Tuning a nanobody against an ArsR-type protein

The surface this nanobody covers spans short stretches of helix, a loop between them and nearby strands, mixing greasy side chains with charged ones. It belongs to an HTH arsR-type domain-containing protein from Bacillota. All the structures here, and every shift in binding, come from computation rather than experiment.

Target sequence: MLEGVKIEALSRLFKVFGEPTRIKILWALNVHELCVLDICEVLDMTKSAVSHQLSTLKEAKLVKSRREGKEVYYSLDDEHVKEIFETGIVHVSHRCREGEKE

Starting nanobody: EVQLVESGGGLVQAGGSLRLFCAASGFTVSSAVIAWLRQAPGKRREWVALISKEGLLLYADSVKDRFTISRDNAKNTVSLQMNSLKPEDTAIYFCARRHRGRVDLWGQGTQVTVSS

Predicted structure:
């Protein structure tokens, strides 16, 4: 596999990952599997905005969906996506102020 | 028998605080995803806060920074600390267990009324 293709794919992944609204959605899905309406309630977003963001995330292979009855549930695509997100959270939260409890 | 029982509801003045408790029996709270939801008069039930099996927390934007969900494994309870209460927080509060994106166990609910 050409290194340039891997670099471009990785760059595209992080560009999709790095948008603030999409980060909020990914965090919510990192906590638990949610349907569109759940995400709307959590993030105070419209159904159309959430659906659009989920389509973008699914295209980028950051989330996956499954159908159960009439509902579609979303989750992080795989354990690697979850690990990347959680590692990023740990990294930005790693710095503890002197004297503060964690 | 598997159940969830809420307690701690009541009448409180705006700006006040209240702590709700959710006691689980028949399963351990640390093995489940537990959420608090609420239903105001004439409104749909909406979720408020959630704690994952791993202890990760999720809050609705409307309660962020005012409400805190926590888990006490020794007492097998989940609690909801509600600070800076507003009249719009008036609702019946339910604790619930979620599995695969759905609630599979509901508590009976506890009334919270915030007066001005």
């Amino acid at each position: 596999m050409l290194e340039g293709v891997k670099i471009e794919a990785l760059s595209r992944l992080f560009k999709v990952f790095g948008e603030p609204t999409r980060i909020k959605i990914l965090w919510a899905l990192n906590v638990h599997e949610l349907c569109v309406l759940d995400i709307c309630e959590v993030l105070d977003m419209t159904k159309s905005a959430v659906s659009h963001q989920l389509s973008t995330l699914k295209e980028a292979k950051l989330v996956k969906s499954r159908r159960e009855g009439k509902e579609v549930y979303y989750s992080l695509d795989d354990e690697h996506v979850k690990e990347i997100f959680e590692t990023g959270i740990v990294h930005v939260s790693h710095r503890c102020r002197e004297g503060e409890k964690e | 028998e598997v159940q969830l029982v809420e307690s701690g509801g009541g009448l409180v003045q705006a700006g006040g605080s209240l702590r709700l408790f959710c006691a689980a029996s028949g399963f351990t709270v640390s093995s489940a995803v537990i959420a608090w939801l609420r239903q105001a008069p004439g409104k749909r039930r909406e979720w408020v806060a959630l704690i994952s099996k791993e202890g990760l927390l999720l809050y609705a934007d409307s309660v962020k920074d005012r409400f805190t969900i926590s888990r006490d494994n020794a007492k097998n309870t989940v609690s909801l600390q509600m600070n800076s209460l507003k009249p719009e927080d008036t609702a019946i509060y339910f604790c619930a267990r979620r599995h695969r994106g759905r609630v599979d166990l509901w508590g009976q609910g506890t009334q919270v009324t915030v007066s001005s």

Residues are numbered sequentially along each chain, not by an antibody scheme. At the outset, the binder's CDR2 lies over target A28, V31, H32 and V42, its CDR3 reaches target H32, D38, R66 and E68, and its framework meets the helix carrying target D38 to L43. Each variant makes one or more swaps in the binder and is compared with the baseline, the best design so far.

1. Does Y59E cost us anything in predicted binding? No, binding holds at about the same level. This CDR2 position only grazes target V42, as either tyrosine or glutamate, so its chemistry probably matters little. Nearby, binder W47 gains contact with target L34 but loses a hydrogen bond to the backbone of target D38. The baseline stays.

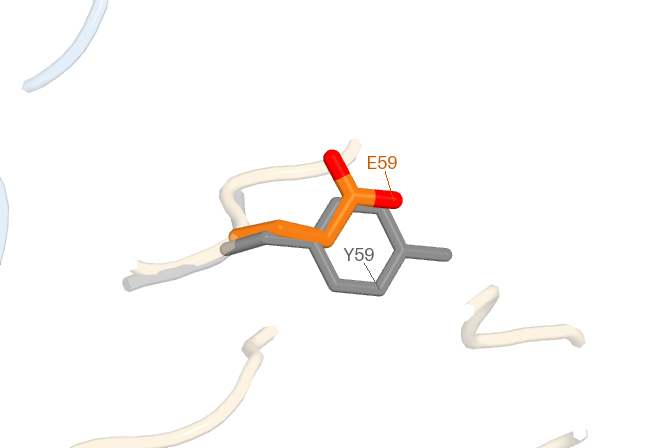
Y59E, with no target residue near enough to draw; in the close-ups, old side chains are gray, new ones orange and target residues blue. Dashes in these pictures mark polar contacts in a single prediction; the text goes by what most predictions agree on, which may be fewer bonds.

2. Is predicted binding gained or reduced with L50Y? Reduced, and sharply. Binder L50, in CDR2, rests against target H32, whereas the tyrosine variant cannot be placed on the target with confidence. A longer, rigid ring may be too much for a space that leucine fits. We keep L50.

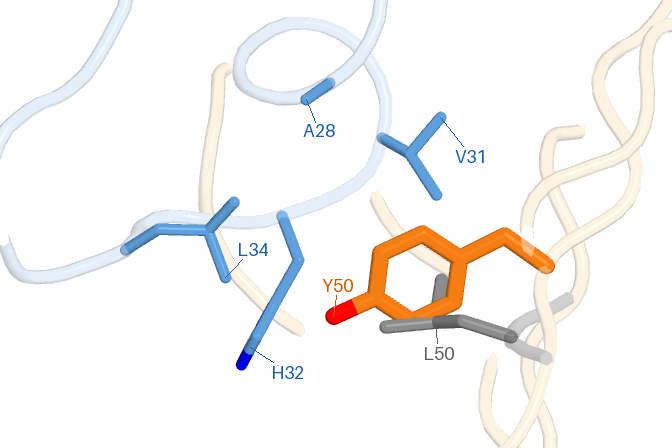
L50Y beside target A28, V31, H32 and L34.

3. Is the G101V variant expected to bind the target worse? Yes, worse. Binder G101, in CDR3, lightly brushes target H32, E33, D38, R66 and Y73, and with valine there is no reliable pose. Glycine takes little room and permits unusual backbone turns, either of which could matter in such close surroundings. It stays.

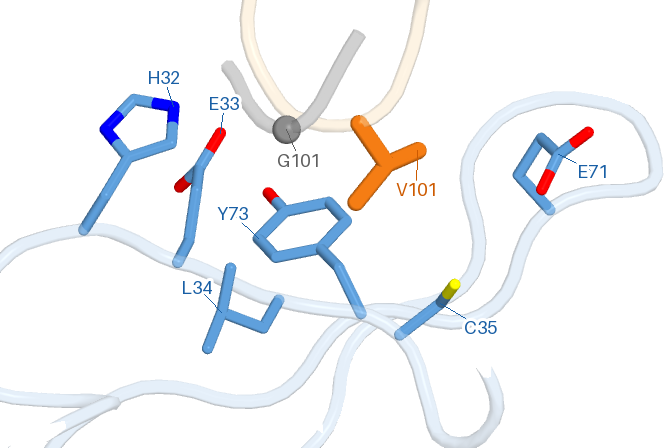
G101V among target H32, E33, L34, C35, E71 and Y73.

4. What is the net effect on predicted binding when the baseline takes R100Y+R102N? A large net loss. In CDR3, binder R100 makes a backbone hydrogen bond to target R66, while binder R102 lies against target E68 and forms a salt bridge with it. The variant's placement is uncertain. Asparagine cannot supply that charge pairing, but the blame cannot be divided between simultaneous swaps. Both are dropped.

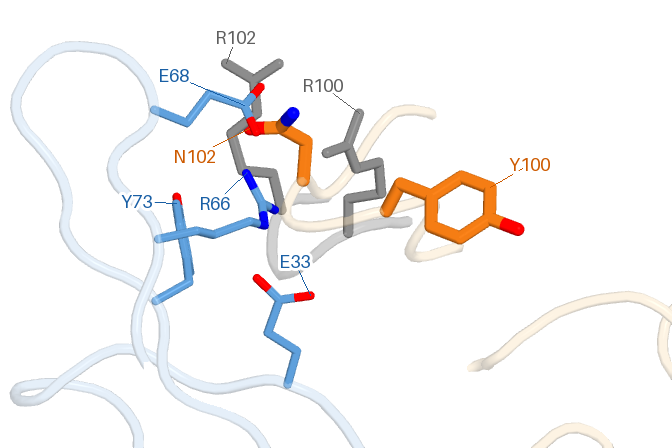
R100Y+R102N laid onto the baseline's pose, near target E33, R66, E68 and Y73.

5. Does L58S reduce the binder's modelled affinity? Yes, it seems to fall steeply. Binder L58, in CDR2, nestles among target A28, V31 and V42, a hydrophobic patch. Serine is too short and polar to cover that patch in the same way, which may be why the variant has no dependable pose. Leucine remains.

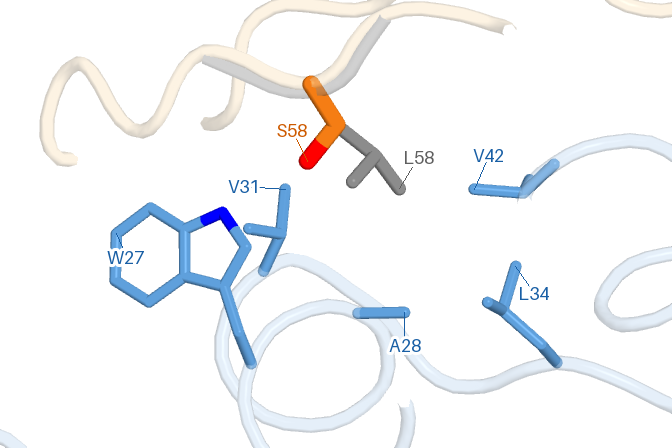
L58S laid onto the baseline's pose, near target W27, A28, V31, L34 and V42.

6. Good or bad for predicted binding: L57K+R102K? Neither. At position 57 in CDR2, lysine skims target W27 and V31 as leucine does, and also brushes target E102. Binder K102 preserves the salt bridge to target E68 and leans on target Y73, suggesting that either positive side chain can serve here. Binder D61 loses contact with target L43. The baseline is unchanged.

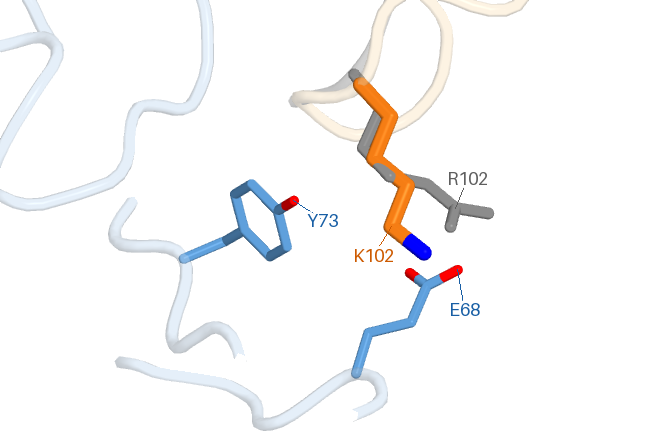
The R102K swap beside target E68 and Y73.

7. Does H99D cost us anything in predicted binding? No, it gains binding. Both histidine and aspartate at this CDR3 position make only glancing contact with target H32, so local contacts do not explain the gain. Farther off, binder D61 adds a backbone-to-backbone hydrogen bond with target E41 and lets go of target L43, perhaps reflecting a small shift in seating. H99D joins the baseline.

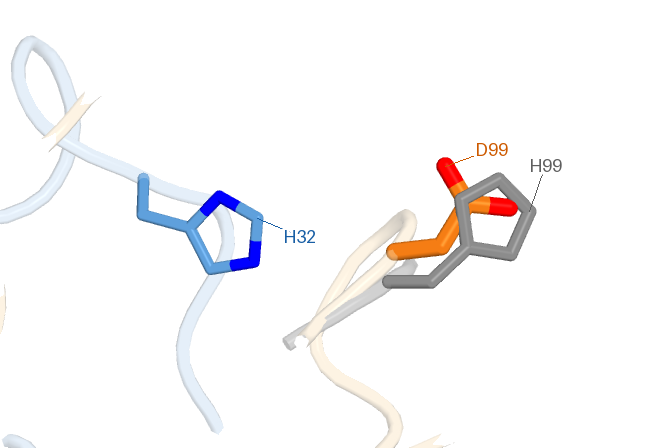
H99D beside target H32.

8. Is predicted binding gained or reduced with R100M? Greatly reduced. Binder R100 sits close to target R66, so removing its positive charge might look helpful. Yet the methionine variant finds no convincing pose, leaving the backbone hydrogen bond to that residue in doubt. The contacts do not reveal why arginine does better, but it stays.

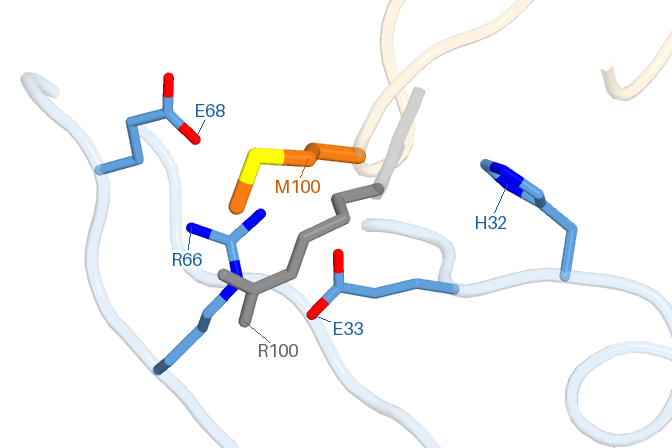
R100M near target H32, E33, R66 and E68.

9. Is the L56I+R102K variant expected to bind worse? Yes, much worse. In the baseline, CDR2 residue L56 rests on target V31, and binder R102 engages target E68 and Y73; the variant cannot be positioned reliably. Since R102K is tolerated in variant 6, suspicion falls on isoleucine, whose branch next to the backbone may fit poorly. Neither swap is tested alone, however, and neither is kept.

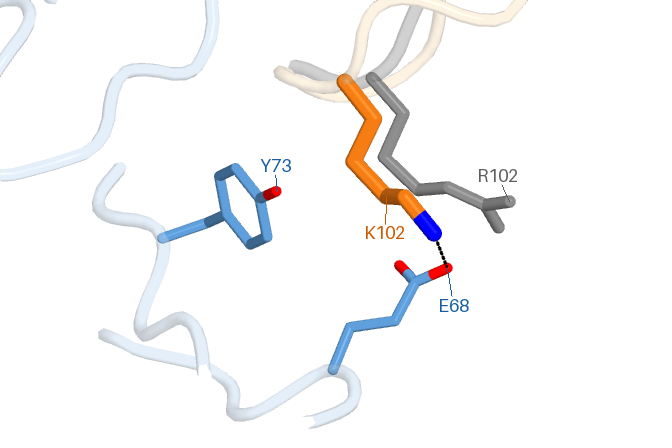
The R102K swap with target E68 and Y73.

10. What is the net effect on predicted binding when the baseline takes S52N+L56N? A net gain. In CDR2, S52 scarcely reaches target V31, whereas N52 presses against it and hydrogen-bonds to its backbone. Binder N56 maintains the contact leucine makes with the same valine. An amide suits an exposed backbone edge, so the new bond is a plausible cause, though the credit belongs to the pair. Both swaps enter the baseline.

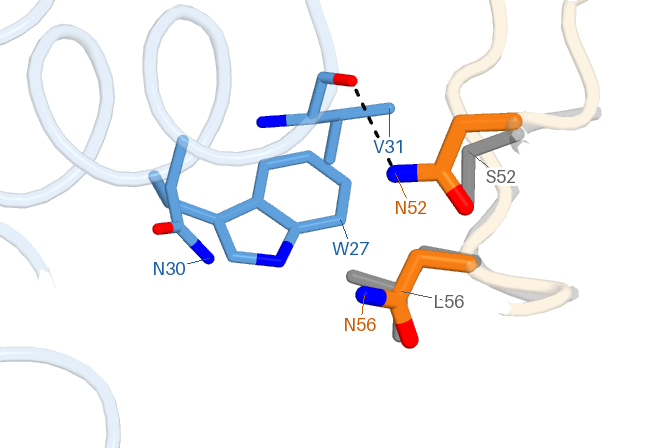
S52N+L56N beside target W27, N30 and V31.

11. Does V33Y reduce the binder's modelled affinity? Yes, it appears to drop a long way. This CDR1 position lies against target H32 both before and after the swap, so the contacts give no clear reason. As at binder position 50, tyrosine may simply be too bulky beside that histidine. We retain valine.

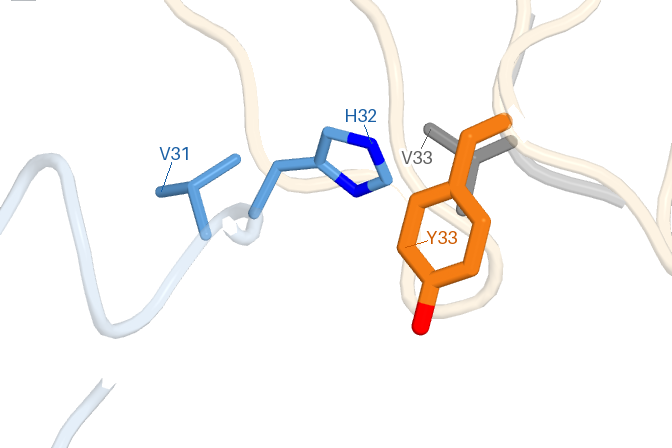
V33Y beside target V31 and H32.

12. Good or bad for predicted binding: Y59F? Neither good nor bad. Phenylalanine lacks tyrosine's hydroxyl but makes the same faint contact with target V42. Together with variant 1, this suggests a permissive position that needs neither the hydroxyl nor the ring. The baseline keeps Y59.

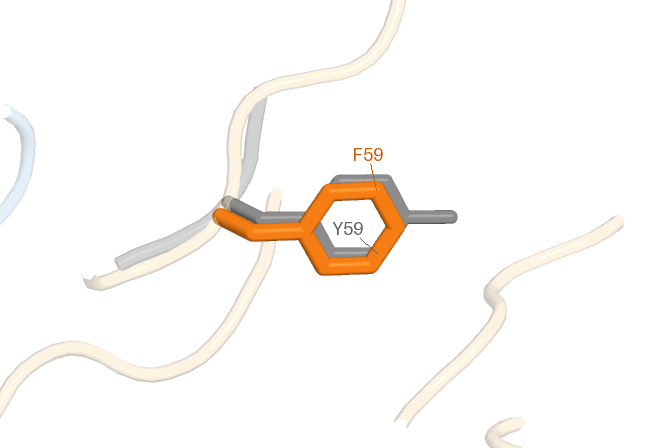
Y59F, with no target residue close enough to be drawn.

13. Does R100G cost us anything in predicted binding? Yes, binding is lost, though less than with methionine. The contact and backbone hydrogen bond with target R66 disappear, and binder G100 bonds through its backbone to target H32 instead. Neighbouring G101 trades its own bond to that histidine for bonds to target E33 and Y73. Arginine may hold CDR3 in a more favorable arrangement despite the nearby like charge, and it stays.

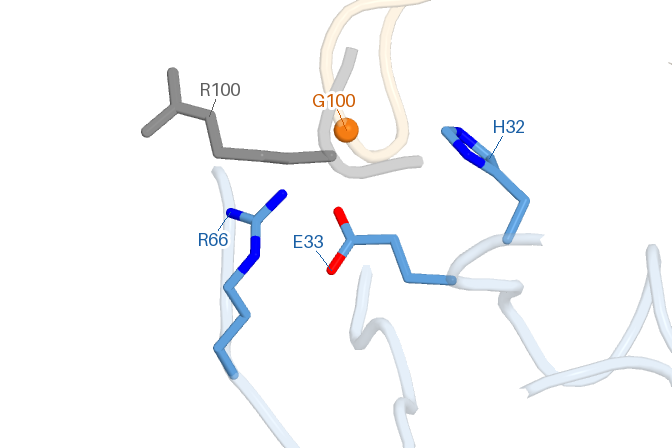
R100G near target H32, E33 and R66.

14. Is predicted binding gained or reduced with R98A? Gained. Alanine keeps this CDR3 position against target H32 but gives up the salt bridge to target D38. The binder's framework R44 steps in, pairing with target D38 and E41 and resting on target L37. Removing one arginine apparently frees the acidic patch for another. The gain comes even though binder N56 leaves target V31 and binder D61 loses its bond to target E41; D61 also escapes the like charge of target D44. R98A is carried forward.

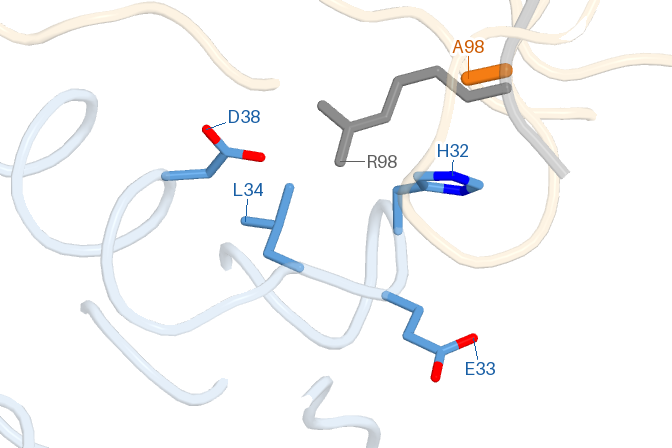
R98A near target H32, E33, L34 and D38.

15. Is the S31K+L57T variant expected to bind worse? Yes, far worse. Binder position 31, in CDR1, has no consistent target contact either way. Binder L57 now makes a backbone hydrogen bond to target W27, whereas threonine only skirts target W27 and V31. Elsewhere, binder R44 loses target L37 and D38, and binder D61 leaves target L43 and nears the like charge of target D44. This suggests a shift across the interface, which cannot be pinned on either swap. Both are discarded.

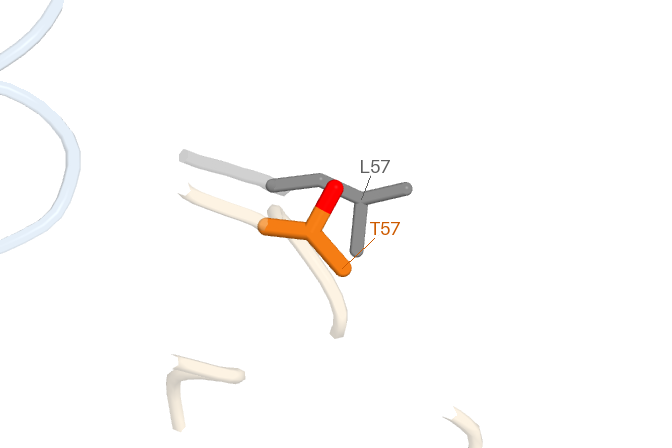
The L57T swap, with no target residue within drawing range.

16. What is the net effect on predicted binding when the baseline takes A98V? A heavy net loss. Valine still touches target H32, but binder R44 loses target L37 and D38, binder N52 loses a hydrogen bond to the backbone of target N30, and binder D61 approaches target D44. Because the longer arginine is workable here, valine's branching near the backbone is a likelier problem than size alone. Alanine stays.

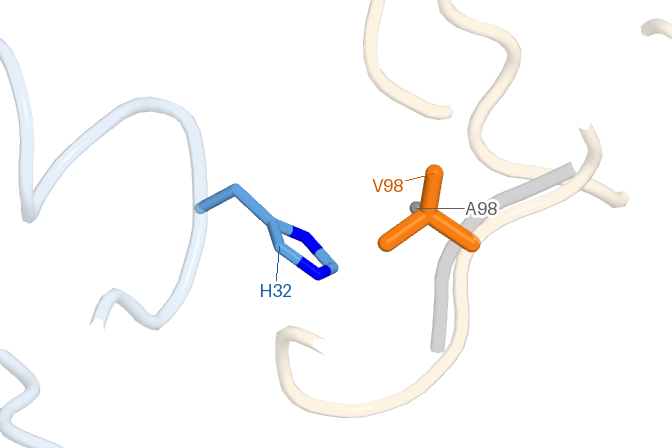
A98V beside target H32.

The best design is therefore variant 14, carrying S52N+L56N+R98A+H99D. It is predicted to bind far better than the starting nanobody, with moderate confidence in the modelled interface.

Final nanobody: EVQLVESGGGLVQAGGSLRLFCAASGFTVSSAVIAWLRQAPGKRREWVALINKEGNLLYADSVKDRFTISRDNAKNTVSLQMNSLKPEDTAIYFCARADRGRVDLWGQGTQVTVSS

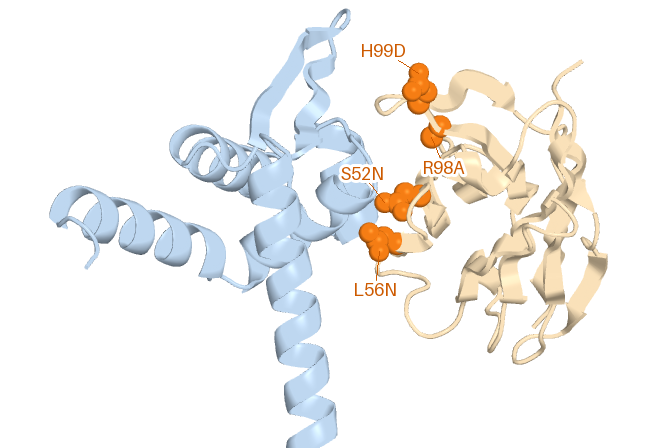
The whole final complex, with the target pale blue, the binder pale orange and side chains that differ from the start shown as orange spheres.

So what does this target want from a binder? The predictions favor leucine at binder position 58 to cover target A28, V31 and V42, and modest aliphatic side chains around target H32: binder V33, L50 and A98, with G101 bonding to it through the backbone. They favor the asparagine pair at binder positions 52 and 56, with N52 bonding to the backbone of target N30 and V31, and N56 resting on target W27. Aspartate is preferred to histidine at binder position 99, for reasons that remain unclear.

The favored design meets the target's acids with positive charge: binder R44 pairs with target D38 and E41, and binder R102 with target E68, where lysine may also serve. Binder R100 is best left in place beside target R66. Binder W47, E54, L57 and D61 add support, although W47, E54 and D61 are never varied, while position 59 accepts both replacements tried.

The predictions argue against tyrosine at binder positions 33 and 50, valine at 98 and 101, serine at 58, and methionine or glycine at 100. Above all, they favor a close, uncrowded fit around target H32, with the neighbouring hydrophobic patch covered.